# Changes to a minibinder against a cyclic nucleotide-binding domain-containing protein

The target was a cyclic nucleotide-binding domain-containing protein from Nitrososphaerota.

Target sequence: MGEIGEVMHLARSGRLIVKLSSEARPGEILVDASGKRVGKIAELIGPVKAPYASVIPMTDRTAKLVGAKVFSAGMAKPARRQRR

Starting binder: QPKIVEVRVSANEKSRKRMISEMRRRSKEPGLLEFIPEKESDEDYDQETIDMVAREAEKVLNQ

Co-folded model of the target and the binder:
């Protein structure tokens, strides 16, 4: 099962704190396992080798996302995408 | 070569100071931590987030 990370908790400010298991960048859009939009990565925090993402939510149901796996929808703009 | 652990501490000033303080408190060799305030953020992180980041930095440092 491929995933980019897991939502660890909802910060008091409303940000979703995601532990990253794959490379991710600010501006990347995250979705849940159903493909529904979760939010956008605002910044990375923590060790460069073991980062967390601070995610601005794009859904009102953020409490339900704690413990959920998240996936990247940002593949539409990968840095290595060939232009055709 | 040097075993520097780079840690991103993008947050408001209060939270950044708390993150740095907690990481230094937990580390046996806090001089090996390099903090990257890549850009200023208005985000004020709660203690749970600060503890999580500090615990992760300690794990990386001890590898």

All structures and binding outcomes here were computed, and no affinity measurement backs them.

## Round 1

E6F+M52Y+V60F replaced binder residues touching target Val48 (Glu6), Met8, His9 and Tyr52 (Met52), and Pro47 (Val60). With these in place, predicted binding was far weaker than for the parent sequence, the best design so far. No reliable pose emerged; three aromatic rings may have crowded the interface.

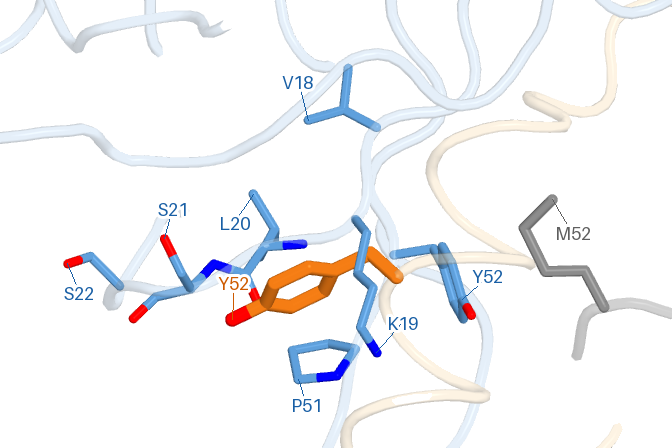
M52Y, overlaid on the parent pose near target Lys19, Pro51 and Tyr52, with the old side chain gray, the new orange and target residues blue. The close-ups each come from a single predicted structure, whose polar contacts are dashed; the text counts only contacts that most of the models share.

## Round 2

I36L+E56M+A57V altered binder Ile36 and Ala57, which grazed target Val48 and Pro47 respectively, and Glu56, which salt-bridged target Lys19 and hydrogen-bonded to Tyr52. The computed call was a large loss. Placement was uncertain, but methionine could not have supplied glutamate's charge.

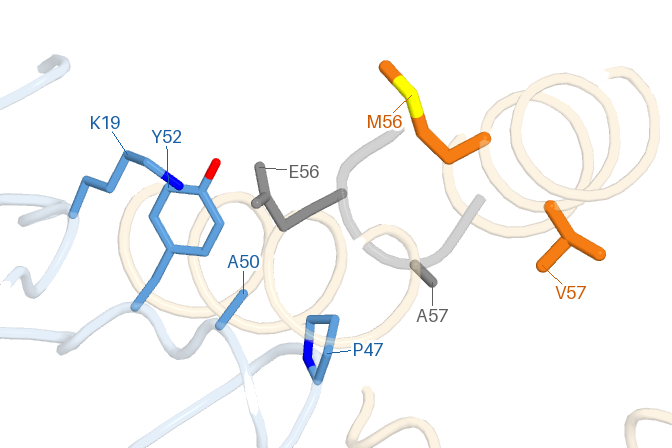
E56M+A57V, overlaid on the parent pose near target Lys19, Pro47 and Tyr52.

## Round 3

R8H+S41P changed binder Arg8, on the first strand against target Leu44, Ile45 and Val48, and loop residue Ser41, hydrogen-bonded to target Glu43. The substitutions sharply reduced predicted affinity. Histidine kept arginine's contacts, including a backbone bond to target Gly46. Proline lost the serine's bond and may have strained the loop.

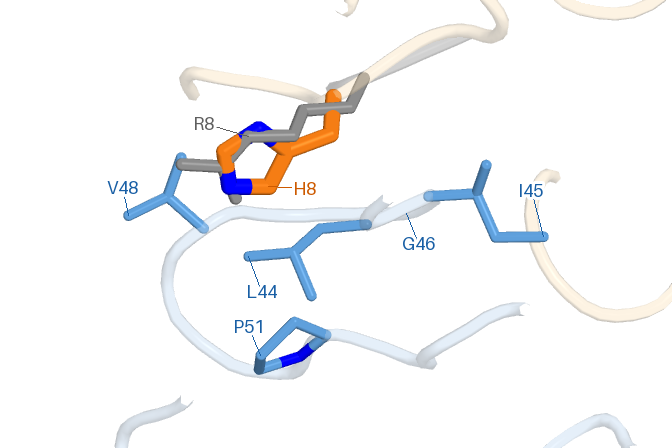
R8H beside target Leu44, Ile45, Gly46 and Val48.

## Round 4

E48K+E56K+A57Y changed the binder's second helix, where Glu48 touched target His9, Glu56 paired with Lys19, and Ala57 skimmed Pro47. This variant was expected to bind far less tightly than the parent sequence. Lys48 and Tyr57 packed against the same partners, but Lys56 brought positive charge beside target Lys19, probably turning attraction into repulsion.

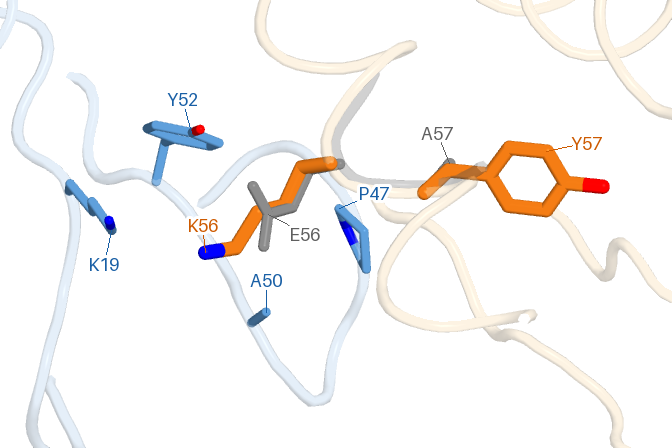
E56K+A57Y near target Lys19, Pro47 and Tyr52.

## Round 5

V7S+M52L+V53T replaced binder Val7, against target Gly46 and Pro47; Met52, against Met8, His9 and Tyr52; and Val53, against Ile45 and Gly46. Modelled binding became much weaker. The variant had no dependable pose, perhaps because two hydroxyls entered a nonpolar patch.

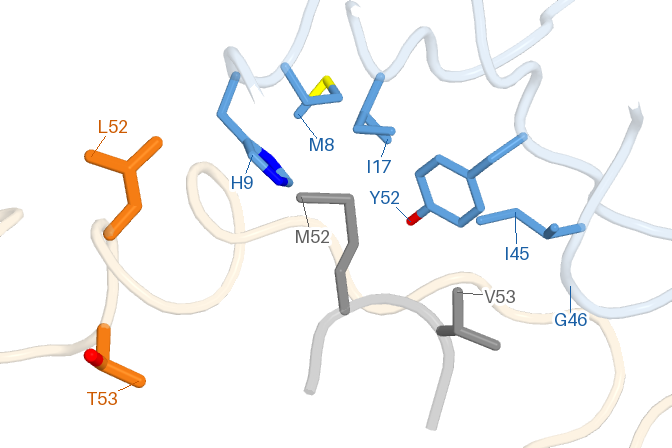
M52L+V53T, overlaid on the parent pose near target Met8, Ile45 and Tyr52.

## Round 6

V7L+V53P+A57S changed three binder residues lying along target Ile45, Gly46 and Pro47. The prediction was a large loss, with no trustworthy placement. Proline lacks the backbone hydrogen a helix needs, so Pro53 may have distorted the second helix.

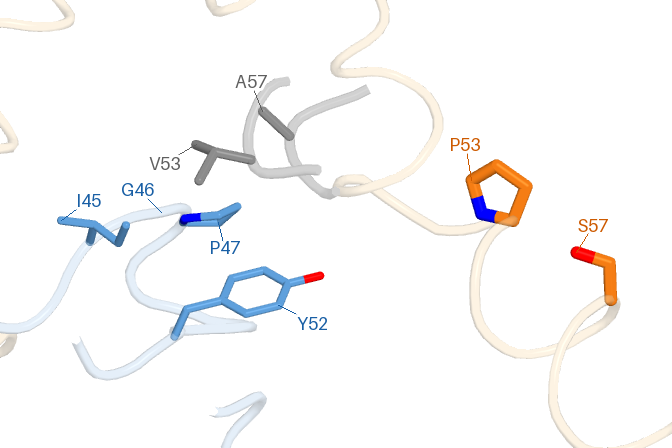
V53P+A57S, overlaid on the parent pose near target Ile45, Gly46 and Pro47.

## Round 7

R8K+I36M+E43R altered binder Arg8 and Ile36, both near target Val48, and binder Glu43, which hydrogen-bonded to target Ser13 and salt-bridged Arg15. The changes greatly reduced computed affinity. The pose was unresolved, although repulsion between the new arginine and target Arg15 was a plausible contributor.

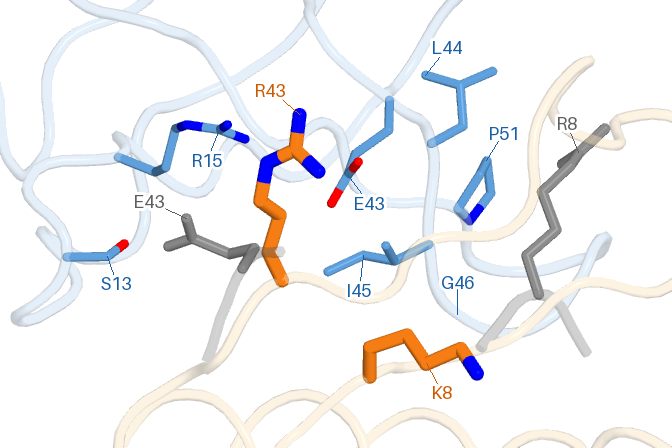
E43R+R8K near target Ser13, Arg15, Leu44 and Ile45.

## Round 8

Y45M+D46Y changed two binder loop residues. Tyr45 lay on target Ile45 and hydrogen-bonded to Glu43 and Ser54, while Asp46 bonded to the target's Arg12 backbone. The variant was expected to bind much less tightly. No firm pose was found, possibly because the loop had lost both polar anchors.

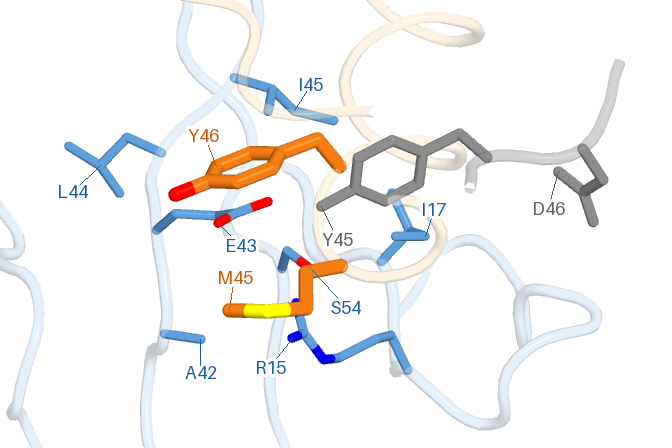
Y45M+D46Y, overlaid on the parent pose near target Glu43, Ile45 and Ser54.

## Round 9

E38T+L61A replaced binder Glu38, in a loop, and Leu61, in the second helix; neither touched the target consistently. With them in place, predicted binding was stronger, and this variant displaced the starting design as the parent sequence. Thr38 hydrogen-bonded to target Glu43, and binder Glu40 gained packing against target Pro26 and Glu43. A hydroxyl probably suited that acidic neighbor better than a carboxylate, although Ala61, still out of contact, was not tested separately.

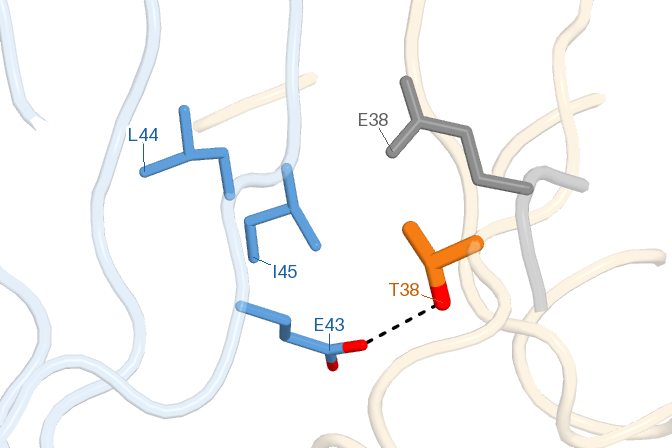
E38T beside target Glu43, Leu44 and Ile45.

## Round 10

K3N+E43V changed binder Lys3, near the like-charged target Lys49, and binder Glu43, bonded to target Ser13 and Arg15. The computed call was essentially no change, so the parent sequence stayed. Asn3 made no lasting contact, and Val43 only packed against Arg15. Either the salt bridge mattered little or relief of the lysine repulsion offset its loss.

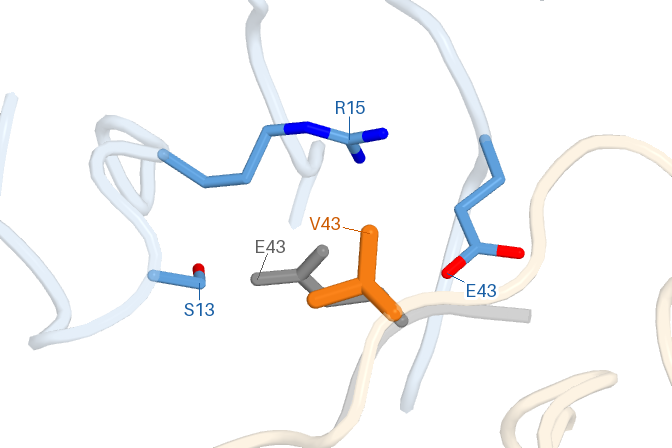
E43V near target Ser13 and Arg15.

## Round 11

V7N+Y45H+A57L replaced binder Val7 and Ala57, beside target Pro47, and Tyr45, which covered target Ile17 and Ile45 and bonded to Glu43 and Ser54. Predicted affinity dropped steeply. Placement was unreliable; asparagine may have suited the nonpolar patch poorly, and histidine lacked tyrosine's reach.

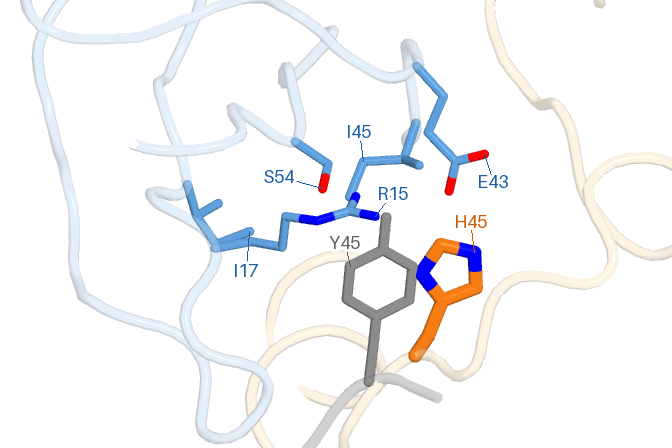
Y45H near target Ile17, Glu43, Ile45 and Ser54.

## Round 12

E40A+E43F+A57P changed binder Glu40, against target Pro26 and Glu43; binder Glu43, bonded to target Ser13 and Arg15; and binder Ala57, beside target Pro47. This variant was expected to bind far less tightly. Ala40 lost Pro26, and Phe43 packed without polar bonds. Pro57 touched Pro47 but may have bent the helix, since binder Val53 and Glu56 each shed a contact.

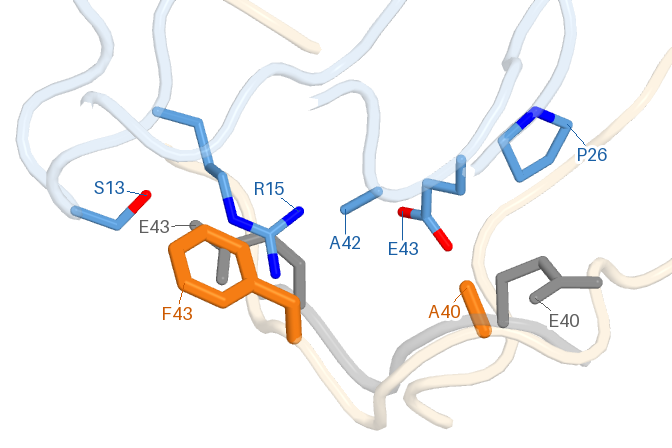
E43F+E40A near target Ser13, Arg15, Pro26 and Glu43.

## Round 13

S10P+K17R+S41G replaced binder Ser10 and Lys17, neither in steady contact, and Ser41, hydrogen-bonded to target Glu43. Modelled binding was stronger, and the variant became the parent sequence. Pro10 packed on target Ile45, and binder Met52 reached target Ile17. Arg17 stayed clear, Gly41 only brushed target Glu43, and binder Glu40 lost its packing. Proline may have stiffened its loop while covering a nonpolar surface, but its share was not isolated.

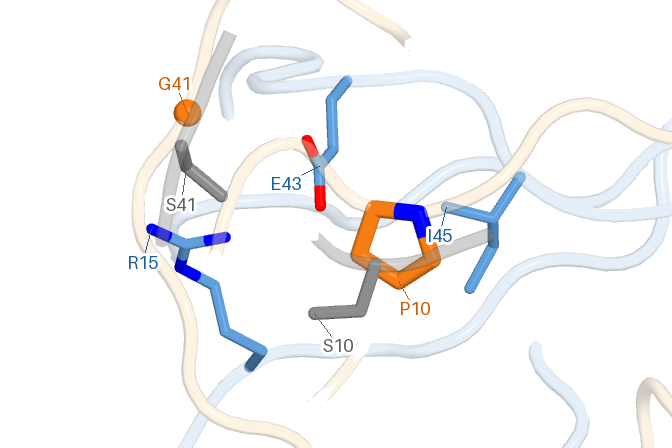
S41G+S10P near target Arg15, Glu43 and Ile45.

## Round 14

V7T+R8I+E56V changed binder Val7 and Arg8, along target Leu44 through Val48, and Glu56, bonded to target Lys19 and Tyr52. The predicted call was a loss. Thr7 and Ile8 preserved the strand's contacts, whereas Val56 kept some packing but neither polar bond, the likeliest cost.

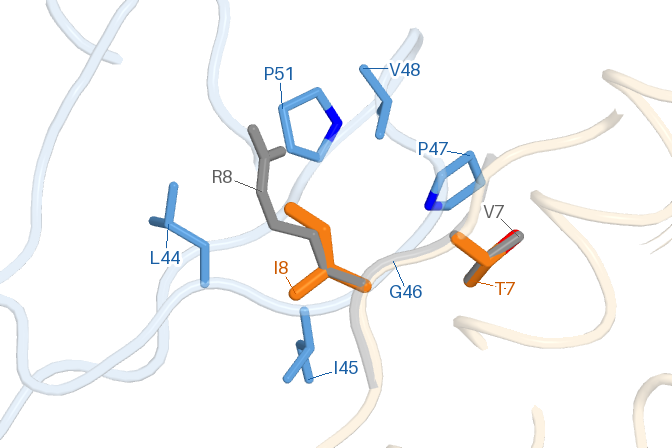
R8I+V7T along target Leu44 through Val48.

## Round 15

P10E+A11S+E43A replaced binder Pro10, on target Ile45; Ala11, backbone-bonded to target Glu43; and binder Glu43, bonded to target Ser13 and Arg15. The substitutions strongly reduced computed affinity. Glu10 met target Glu43 and Leu44 instead, and Ala43 traded its old partners for a backbone bond to target Glu43. Binder Ser11 and Thr38 no longer bonded to that glutamate, suggesting that the added acid had unsettled the loops.

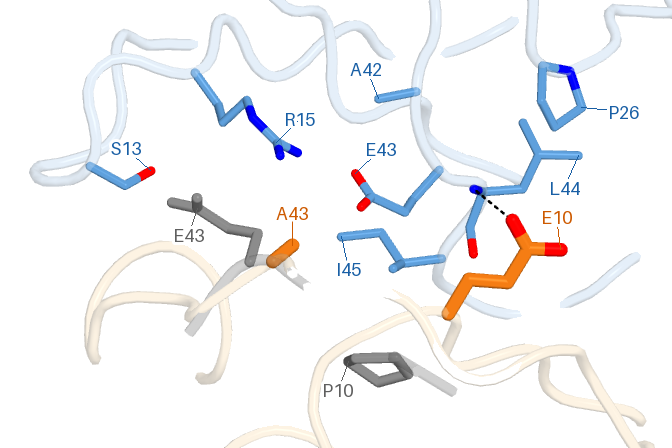
E43A+P10E near target Arg15, Glu43, Leu44 and Ile45.

## Round 16

E43R+M52F changed binder Glu43, paired with target Arg15, and Met52, against target Met8, His9, Ile17 and Tyr52. The variant was expected to bind less tightly than the parent sequence. Phe52 kept methionine's partners, but Arg43 faced the like-charged Arg15, and binder Tyr45 lost both target isoleucines. Repulsion or the bulkier ring may have shifted the loop.

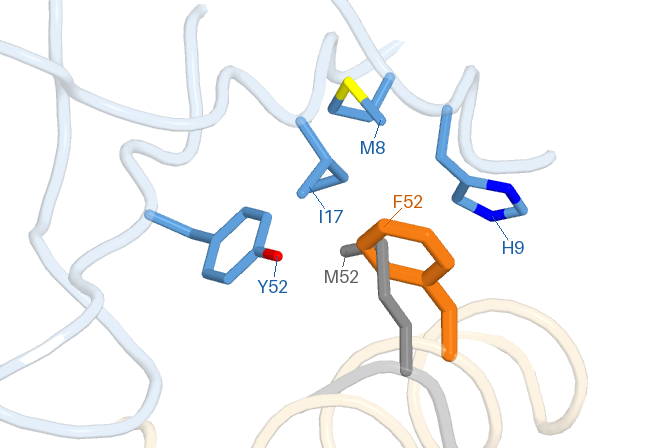
M52F against target Met8, His9, Ile17 and Tyr52.

## Round 17

K14R+S15A+E34R altered binder Lys14 and Ser15 in the first helix and Glu34 in the second strand, none in steady contact with the target. Predicted binding became stronger, and the variant was carried forward. The new residues also stayed clear. Binder Val53 gained target Tyr52, while binder Glu43 lost its salt bridge to target Arg15. The contacts did not explain the gain, though alanine may have steadied the helix.

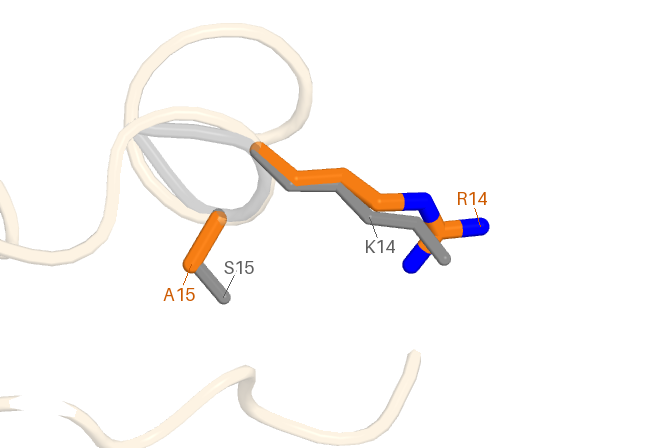
K14R+S15A, with no target residue close enough to draw.

## Round 18

P10R+E56N replaced binder Pro10, on target Ile45, and Glu56, which engaged target Lys19, Pro47, Ala50 and Tyr52. The computed call was a large loss. Arg10 touched target Glu43 instead of Ile45, and binder Ala11 lost its backbone bond. Asn56 bonded to the target's Ala50 backbone but gave up Lys19 and Pro47, probably a poor exchange.

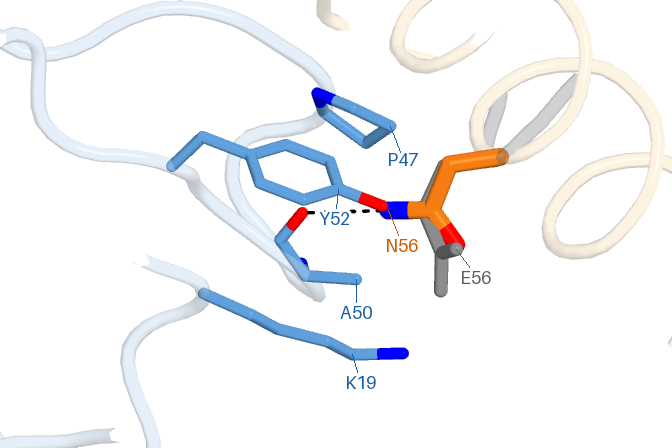
E56N near target Lys19, Pro47, Ala50 and Tyr52.

## What the predictions favor

The best design came from round 17 and carried S10P+K14R+S15A+K17R+E34R+E38T+S41G+L61A. It had a confidently modelled interface and was predicted to bind far better than the start.

Final binder: QPKIVEVRVPANERARRRMISEMRRRSKEPGLLRFIPTKEGDEDYDQETIDMVAREAEKVANQ

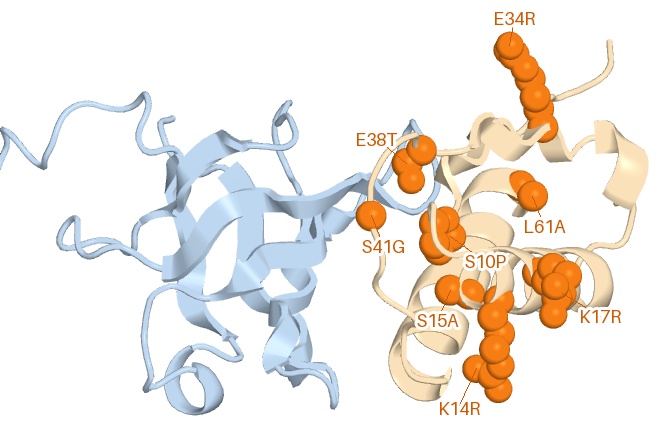
The final complex, with the target pale blue, the binder pale orange and changed side chains as orange spheres.

Changes always came in groups, so preferences at single positions remained inferences. The predictions favored keeping the core and refining its edges. Binder residues 6 to 8 formed a strand backbone-bonded to target Gly46 and Val48. Nonpolar Val7, Val53 and Val60 covered target Ile45 through Pro47, and flexible Met52 lay against target Met8, His9 and Tyr52.

Binder position 56 favored glutamate, able to reach both target Lys19 and Tyr52; every variant replacing it fared worse. Binder Tyr45 supplied a ring for target Ile17 and Ile45 and a hydroxyl for Glu43 and Ser54. Binder Asp46 and Thr49 added hydrogen bonds to target Arg12 and His9.

At the edges, the predictions favored binder Pro10 over target Ile45 and Thr38 beside target Glu43. Binder position 43 tolerated valine in one pairing, and in the final model binder Asp42 provided the salt bridge to target Arg15.

Features to avoid were positive charge facing target Lys19 or Arg15, charged residues at binder position 10, polar replacements for the core valines, prolines within the second helix, and anything larger than alanine at binder position 57.